Researcher: An arginine projects from a helix of the target, a DsrE/DsrF-like family protein from Oceanithermus, into a cluster of aromatic side chains on our starting antibody Fv.

The target sequence is: MELTVVVLADTDTHADLGRLANALETAADAAAAGAELELVFDGAATRWVARLEDPDHKHHALWRDLKPRSGVCVYCARAFGVLAQVRRAGVRLLDERRGHPSLYRRLARGAVVLTF

The starting heavy chain (HC) and light chain (LC), each numbered sequentially, are: VH: EVQLQESGPSLVKPSQTLSLTCSVTGDSITRGFWSWIRKFPGNKLEYMGYISFNGNTIYHPSLKSRISITRDTSKNQYYLQLNSVTTEDTATYYCASDDQYVWGAGTTVTVSS VL: DIVLTQSPATLSVTPGDSVSLSCRASQSIHKHLHWYQQKSHESPRLLIKYASTLMSGIPSRFSGSGSGTDFTLSINSVETEDFGMYFCQQLLEEIPTFGGGTKLEIK

The predicted pose of the binder on its target:
């Protein structure tokens, strides 16, 4: 099964943190089950990368394990002022359509796409 | 398909202000990131800065005191203003779409008395 | 400040030769490097993004490799249309910087 988990939640509220946590746990569950997993940070969620890179963040360990399967929207990282931090993190950048990932191409090849 | 075209004077005197226009067709400047880049004699390229889809600007630190990038969305144009030029500002100036990787043809500006 | 050093400054070849152009960064830039081609009287054209991703419409004889500090643009069997300037660009920082270029010219 091919699964793409997309984080859209911002970083400002407890609800945002809850959505991030659910996305990470869903991604981890799928990876442990042997799914072809991709984790994508898009929109305001591109701001999560620098926070998760902090070793003291409570989700850092989960992020570290998922980071090799992760990608970040280049356009949105730039638009939200975090592109330099995302680049320094060394996470894969997605630029498939004018700086954005193409969620449609994932759907067209049969992936399931979940957004948080 | 997006196309960009620079226009403005080819000769500017030292201490004056260099003003260039980028005219954009085939896309709206309210989408993406729109930059100015210059190439000096000797093929050295310098990224000068950009104006984003919502009007935010970022400038090269060495130019920050004398550069301004602005836009007119009704004309689909954006502009470069570089104050207090010297002969060291002689270059070919390009406008570009950063998110589409398309450059204009370039315009050569000579700063000379 | 990140400095990109391109070598050689000039590379003279005959059509059909295979060549490699070098770009070295003063510190790690991961894969945040683009390769541009600029022919005489033309605007720059992006060939390779993010060290190794070939742009649509660019011939497959072009390829990019490397990460960290050492990057290579390879042209397998140079054609007459390939002569011109080649620039690398780092994008690790907010303001990109460029290498000094390599001129690919006919021998």
């Amino acid at each position: 099964m091919e699964l793409t988990v997309v984080v859209l939640a911002d970083t400002d509220t407890h609800a945002d943190l809850g959505r991030l946590a659910n996305a990470l746990e869903t991604a981890a569950d799928a990876a442990a089950a042997g799914a072809e997993l991709e984790l994508v940070f898009d929109g305001a969620a591109t701001r999560w990368v620098a926070r998760l890179e902090d070793p003291d963040h409570k989700h850092h360990a989960l992020w570290r394990d998922l980071k090799p399967r992760s990608g970040v929207c280049v356009y949105c990282a730039r638009a939200f002022g975090v592109l330099a931090q995302v680049r320094r993190a060394g996470v894969r950048l997605l630029d498939e359509r004018r700086g954005h990932p193409s969620l449609y191409r994932r759907l067209a090849r049969g992936a399931v796409v979940l957004t948080f | 398909e997006v196309q960009l075209q620079e226009s403005g004077p080819s000769l500017v005197k030292p201490s004056q202000t260099l003003s260039l226009t980028c005219s954009v067709t085939g896309d709206s400047i309210t989408r993406g990131f729109w930059s100015w880049i210059r190439k000096f004699p000797g093929n050295k390229l310098e990224y000068m800065g950009y104006i984003s889809f919502n009007g935010n600007t970022i400038y090269h630190p060495s130019l920050k005191s004398r550069i301004s990038i602005t836009r007119d969305t009704s004309k689909n144009q954006y502009y470069l203003q570089l104050n207090s030029v010297t002969t060291e500002d002689t270059a070919t100036y390009y406008c570009a779409s950063d998110d589409q990787y398309v450059w204009g043809a370039g315009t050569t500006v000579t700063v000379s008395s | 400040d990140i400095v990109l050093t391109q070598s050689p400054a000039t590379l003279s070849v005959t059509p059909g030769d295979s060549v490699s152009l070098s770009c070295r960064a003063s510190q790690s830039i991961h894969k945040h490097l683009h390769w541009y081609q600029q022919k005489s009287h033309e605007s720059p054209r992006l060939l390779i993004k993010y060290a190794s991703t070939l742009m649509s419409g660019i011939p497959s004889r072009f390829s990019g490799s490397g990460s960290g500090t050492d990057f290579t643009l390879s042209i397998n069997s140079v054609e007459t249309e390939d002569f011109g300037m080649y620039f690398c660009q780092q994008l690790l920082e907010e303001i990109p910087t460029f290498g000094g270029g390599t001129k690919l010219e006919i021998k």

How does the site look?

Modeller: That arginine is target Arg78. The HC meets it and its helix neighbours Tyr75 and Ala79, along with loop residue Arg98. The LC covers target Arg87, Arg88, Gly90 and Leu93, and both chains reach Asp95. All structures and binding effects here are plausible estimates from a prediction model, not measurements.

Researcher: What does LC Leu91Ile do in CDR-L3?

Modeller: The predicted effect is negative. Like leucine, isoleucine rests against target Arg87 and hydrogen-bonds to it through its backbone. However, LC His30 and His32 lose their hydrogen bonds to the target backbone, and His30 leaves target Gly90. Branching nearer the main chain may disturb the neighbouring loop.

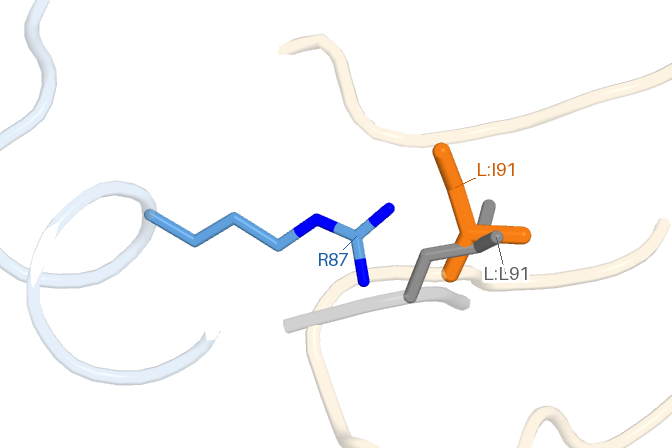
LC Leu91Ile beside target Arg87, with the old side chain gray, the new one orange and target residues blue. In every panel, a dashed line is a polar contact in that particular model; some don't hold up in repeat predictions, and the text doesn't count them.

Researcher: And HC Phe33Ile, in CDR-H1?

Modeller: The predicted effect is strongly negative, and the complex can no longer be placed reliably. Phenylalanine lies across target Tyr75, Arg78 and Ala79. Isoleucine is also hydrophobic, but probably cannot replace a broad ring against that helix.

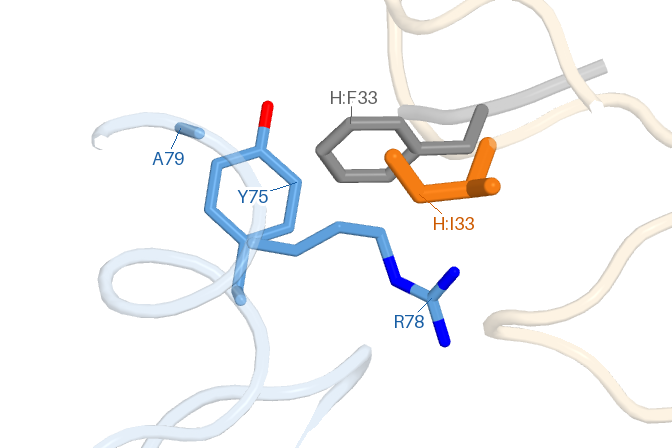
HC Phe33Ile with target Tyr75, Arg78 and Ala79.

Researcher: What about HC Asp99Thr in CDR-H3 together with LC Glu93Asp in CDR-L3?

Modeller: The pair is predicted to be neutral. Threonine trades a salt bridge with target Arg98 for simple packing, and HC Gln100 loses touch with that arginine. LC position 93 only grazes the target with either acid. The starting design remains the best design so far.

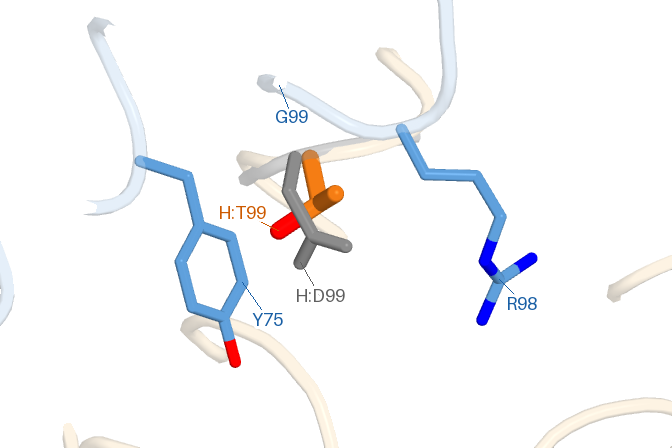
HC Asp99Thr with target Tyr75, Arg98 and Gly99.

Researcher: How does a design with HC Arg31Tyr and LC His30Tyr, in the first CDR of each chain, fare?

Modeller: Its predicted effect is neutral. HC Tyr31 removes a positive charge near target Arg98, touches Tyr75 and Arg98, and hydrogen-bonds to the Arg98 backbone and target His100. LC Tyr30 keeps the bond to the target Arg88 backbone and adds packing there. Meanwhile HC Asp99 loses its salt bridge and HC Gln100 its contact with target Arg98, so gains and losses may cancel. Neither substitution is kept.

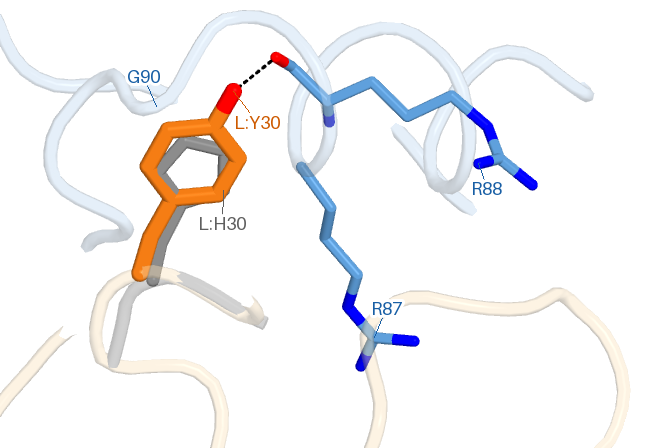
LC His30Tyr with target Arg87, Arg88 and Gly90.

Researcher: What happens with HC Asp99Glu?

Modeller: The prediction is essentially unchanged, so aspartate stays. The longer acid leans against target Tyr75 and Arg98 without forming the old salt bridge, which suggests that this charge pair is replaceable.

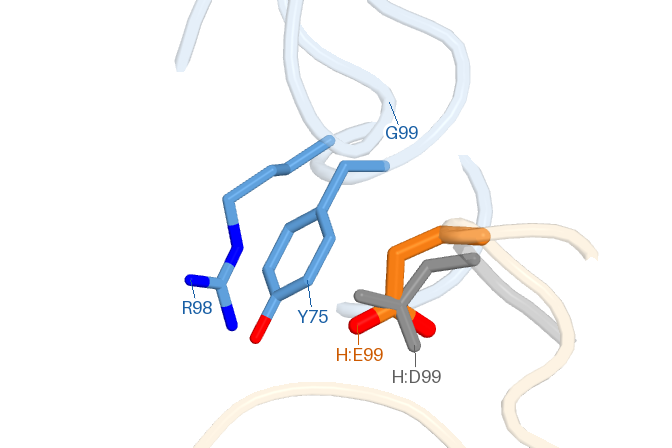
HC Asp99Glu with target Tyr75, Arg98 and Gly99.

Researcher: And HC Tyr50Lys, in CDR-H2?

Modeller: This has a large negative predicted effect, with no dependable arrangement of the complex. Tyrosine lies against target Arg78, and aromatic rings suit arginine's flat, charged end. Lysine removes the ring and would bring a like charge close, and either could be responsible.

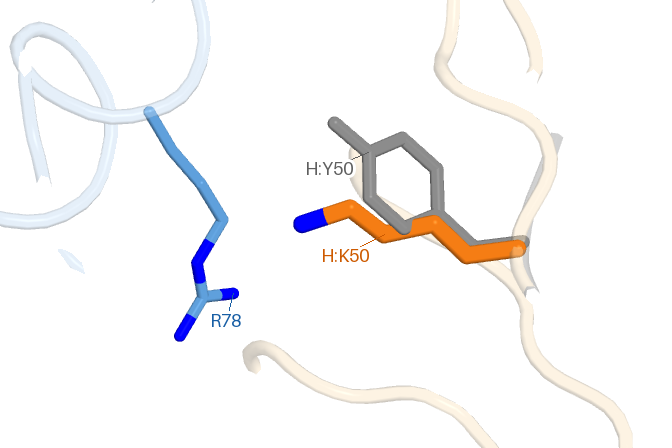
HC Tyr50Lys beside target Arg78.

Researcher: What does LC Leu92Gln do in CDR-L3?

Modeller: It comes out neutral in the prediction and is not kept. Leucine touches target Arg87 and Arg88, whereas glutamine touches only Arg87 and hydrogen-bonds to its backbone. That bond may offset those that LC His30 and His32 lose to the target backbone.

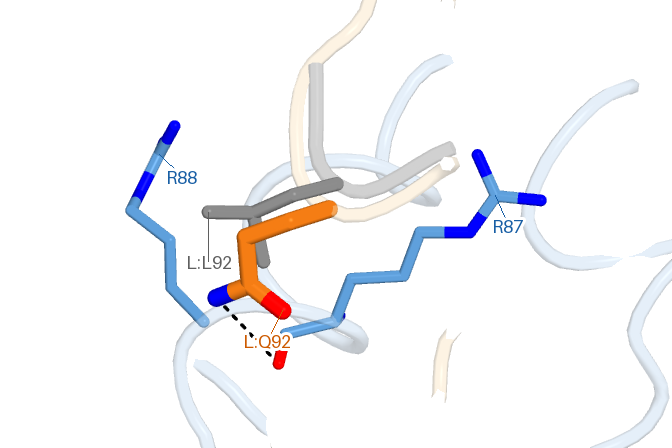
LC Leu92Gln with target Arg87 and Arg88.

Researcher: What about HC Asp98Val, in CDR-H3?

Modeller: The predicted effect is again neutral, and the starting design stands. Aspartate forms a salt bridge with target Arg78, which valine hardly reaches, and HC Tyr47 also loses its hydrogen bond to that arginine. The contacts do not explain why these losses cost so little.

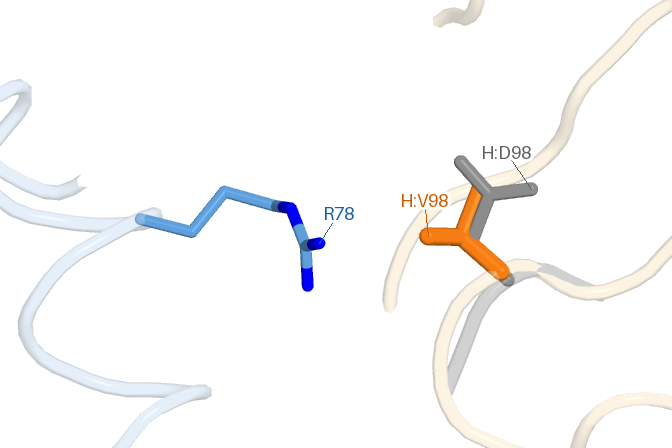
HC Asp98Val beside target Arg78.

Researcher: How about HC Asp98Glu with LC Tyr50His in CDR-L2?

Modeller: The predicted effect is positive, making this the best design so far, and both substitutions carry forward. Glutamate retains the salt bridge to target Arg78, although packing there and the HC Tyr47 hydrogen bond disappear. Histidine keeps tyrosine's contact with target Leu93 and adds Asp95. A small polar ring plausibly suits that mixed hydrophobic and acidic patch, but neither substitution can be credited alone.

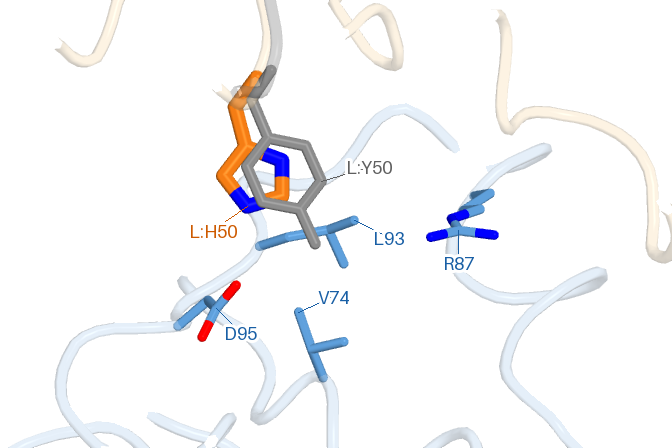
LC Tyr50His with target Val74, Arg87, Leu93 and Asp95.

Researcher: On that background, what does HC Asp27Tyr do in CDR-H1?

Modeller: Its predicted effect is negative, so it is dropped. The salt bridge with target Arg98 becomes a ring contact. HC Glu98 gains packing against target Arg78, but this apparently does not make up for the lost charge pair.

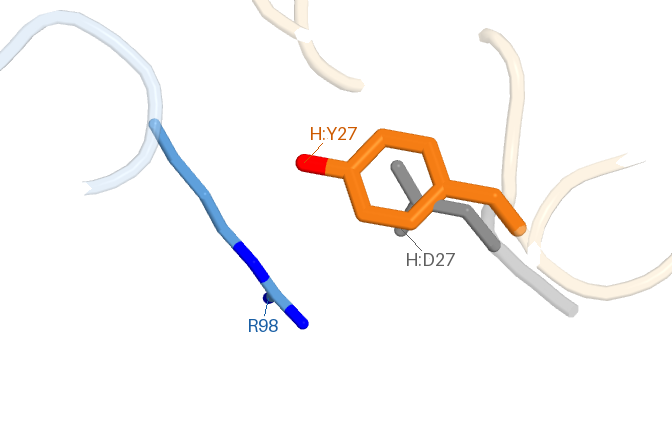
HC Asp27Tyr beside target Arg98.

Researcher: And HC Arg31Ser combined with HC Asp99Thr?

Modeller: Together they have a positive predicted effect and give the new best design so far. Serine replaces a like charge near target Arg98 with a hydrogen bond to it. HC Asp99, which in this background touches only target Tyr75, becomes a threonine touching both Tyr75 and Arg98. Relief of repulsion may help, but the earlier designs containing HC Tyr31 or Thr99 are neutral, so the gain belongs to the pair in this setting.

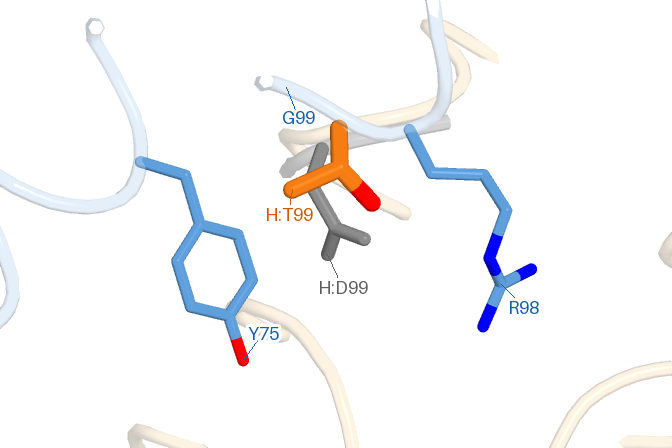
HC Asp99Thr with target Tyr75, Arg98 and Gly99.

Researcher: What happens with LC Leu92Phe?

Modeller: The predicted effect is negative, and leucine stays. Phenylalanine touches target Arg88 but gives up Arg87, while HC Tyr50 loses contact with target Arg78. Leucine and glutamine both reach Arg87, so the rigid ring may fit less well and shift the interface.

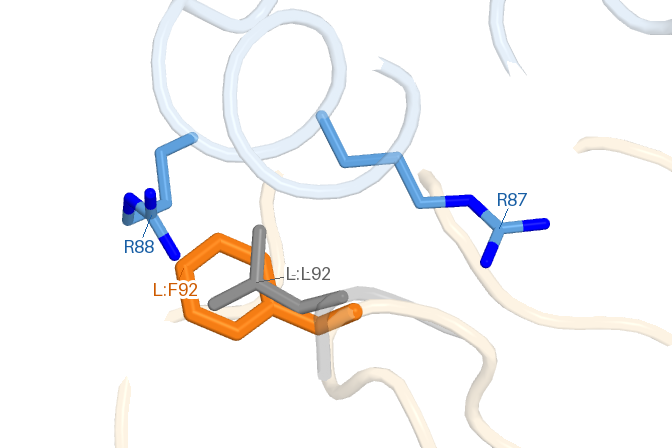
LC Leu92Phe with target Arg87 and Arg88.

Researcher: What about LC His32Asn, in CDR-L1?

Modeller: Here the predicted effect is positive, and this becomes the best design so far. Asparagine keeps histidine's packing against target Arg87 and its hydrogen bond to that residue's backbone. It gives up target Leu93 but adds a hydrogen bond to the Arg87 side chain. A compact amide, able to both donate and accept, seems well matched to this arginine.

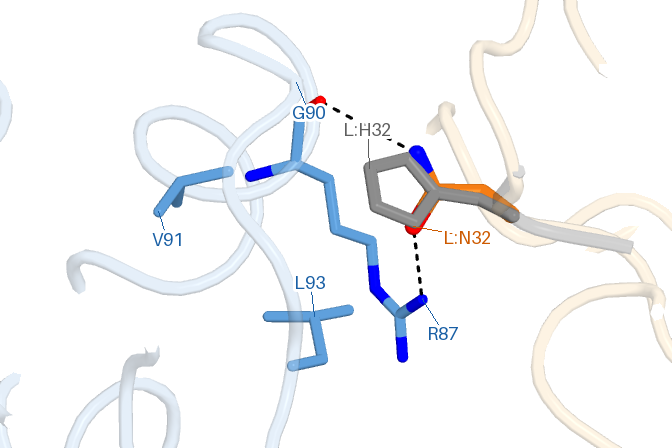
LC His32Asn with target Arg87, Gly90, Val91 and Leu93.

Researcher: How does HC Asp27Trp fare alongside LC His50Phe?

Modeller: The combination has a negative predicted effect and is not kept. Tryptophan touches target Arg98 but cannot form aspartate's salt bridge. Phenylalanine still covers target Leu93 and Asp95, but lacks the hydrogen bond that histidine makes to Asp95 in the best design so far. LC Lys49 also loses packing against Asp95. Both substitutions exchange a polar interaction for ring contact, and either or both could account for the decline.

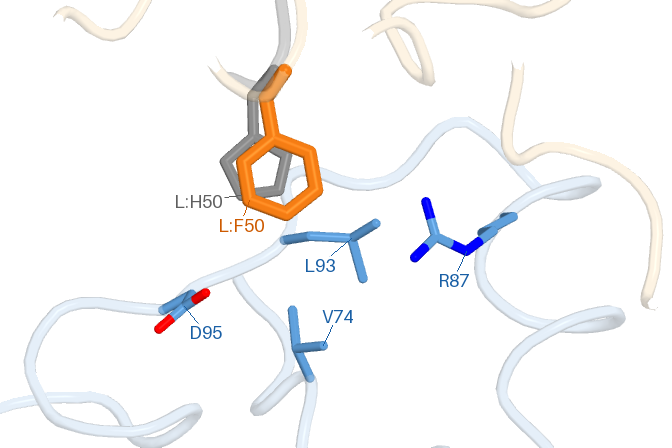
LC His50Phe with target Val74, Arg87, Leu93 and Asp95.

Researcher: And LC Lys49Asp, in the framework?

Modeller: The predicted effect is strongly negative, leaving no trustworthy model of the complex. Lysine lies against target Asp95, forms a salt bridge with it and hydrogen-bonds to its backbone. Aspartate is probably too short for these contacts and would set one negative charge against another.

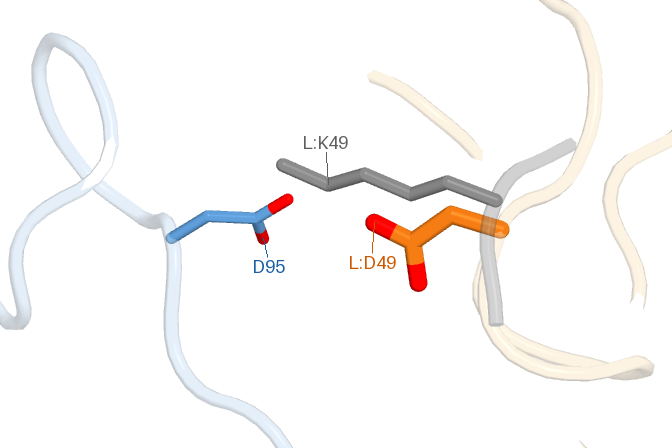
LC Lys49Asp beside target Asp95, with the variant laid onto the earlier design's pose.

Researcher: Which design is best overall?

Modeller: The one carrying HC Arg31Ser, Asp98Glu and Asp99Thr with LC His32Asn and Tyr50His. Its predicted effect relative to the start is strongly positive, and its interface is modelled with confidence, although the HC Ser31 hydrogen bond no longer appears.

Its sequences are: VH: EVQLQESGPSLVKPSQTLSLTCSVTGDSITSGFWSWIRKFPGNKLEYMGYISFNGNTIYHPSLKSRISITRDTSKNQYYLQLNSVTTEDTATYYCASETQYVWGAGTTVTVSS VL: DIVLTQSPATLSVTPGDSVSLSCRASQSIHKNLHWYQQKSHESPRLLIKHASTLMSGIPSRFSGSGSGTDFTLSINSVETEDFGMYFCQQLLEEIPTFGGGTKLEIK

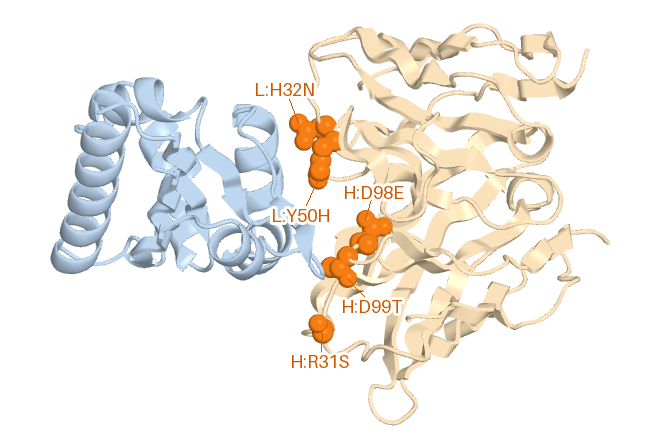
The whole final complex, with the target pale blue, the binder pale orange and side chains that differ from the start as orange spheres.

Researcher: So what does this target want from a binder?

Modeller: The predictions favor aromatic rings at HC 33 and 50 around target Arg78, with HC Phe53 also covering that helix. They favor an acid at HC 27 for target Arg98 and a lysine at LC 49 for target Asp95. A compact amide at LC 32 suits target Arg87, supported by leucines at LC 91 and 92, though glutamine is tolerated at 92. HC Glu98 with LC His50, and HC Ser31 with HC Thr99, are favored as pairs.

They disfavor giving up the HC 33 or 50 ring, reversing the charge at LC 49, replacing the HC 27 acid with an aromatic, and putting isoleucine at LC 91 or phenylalanine at LC 92. Salt bridges are unequal here: those from HC 98 and 99 appear dispensable, while those from HC 27 and LC 49 appear worth preserving.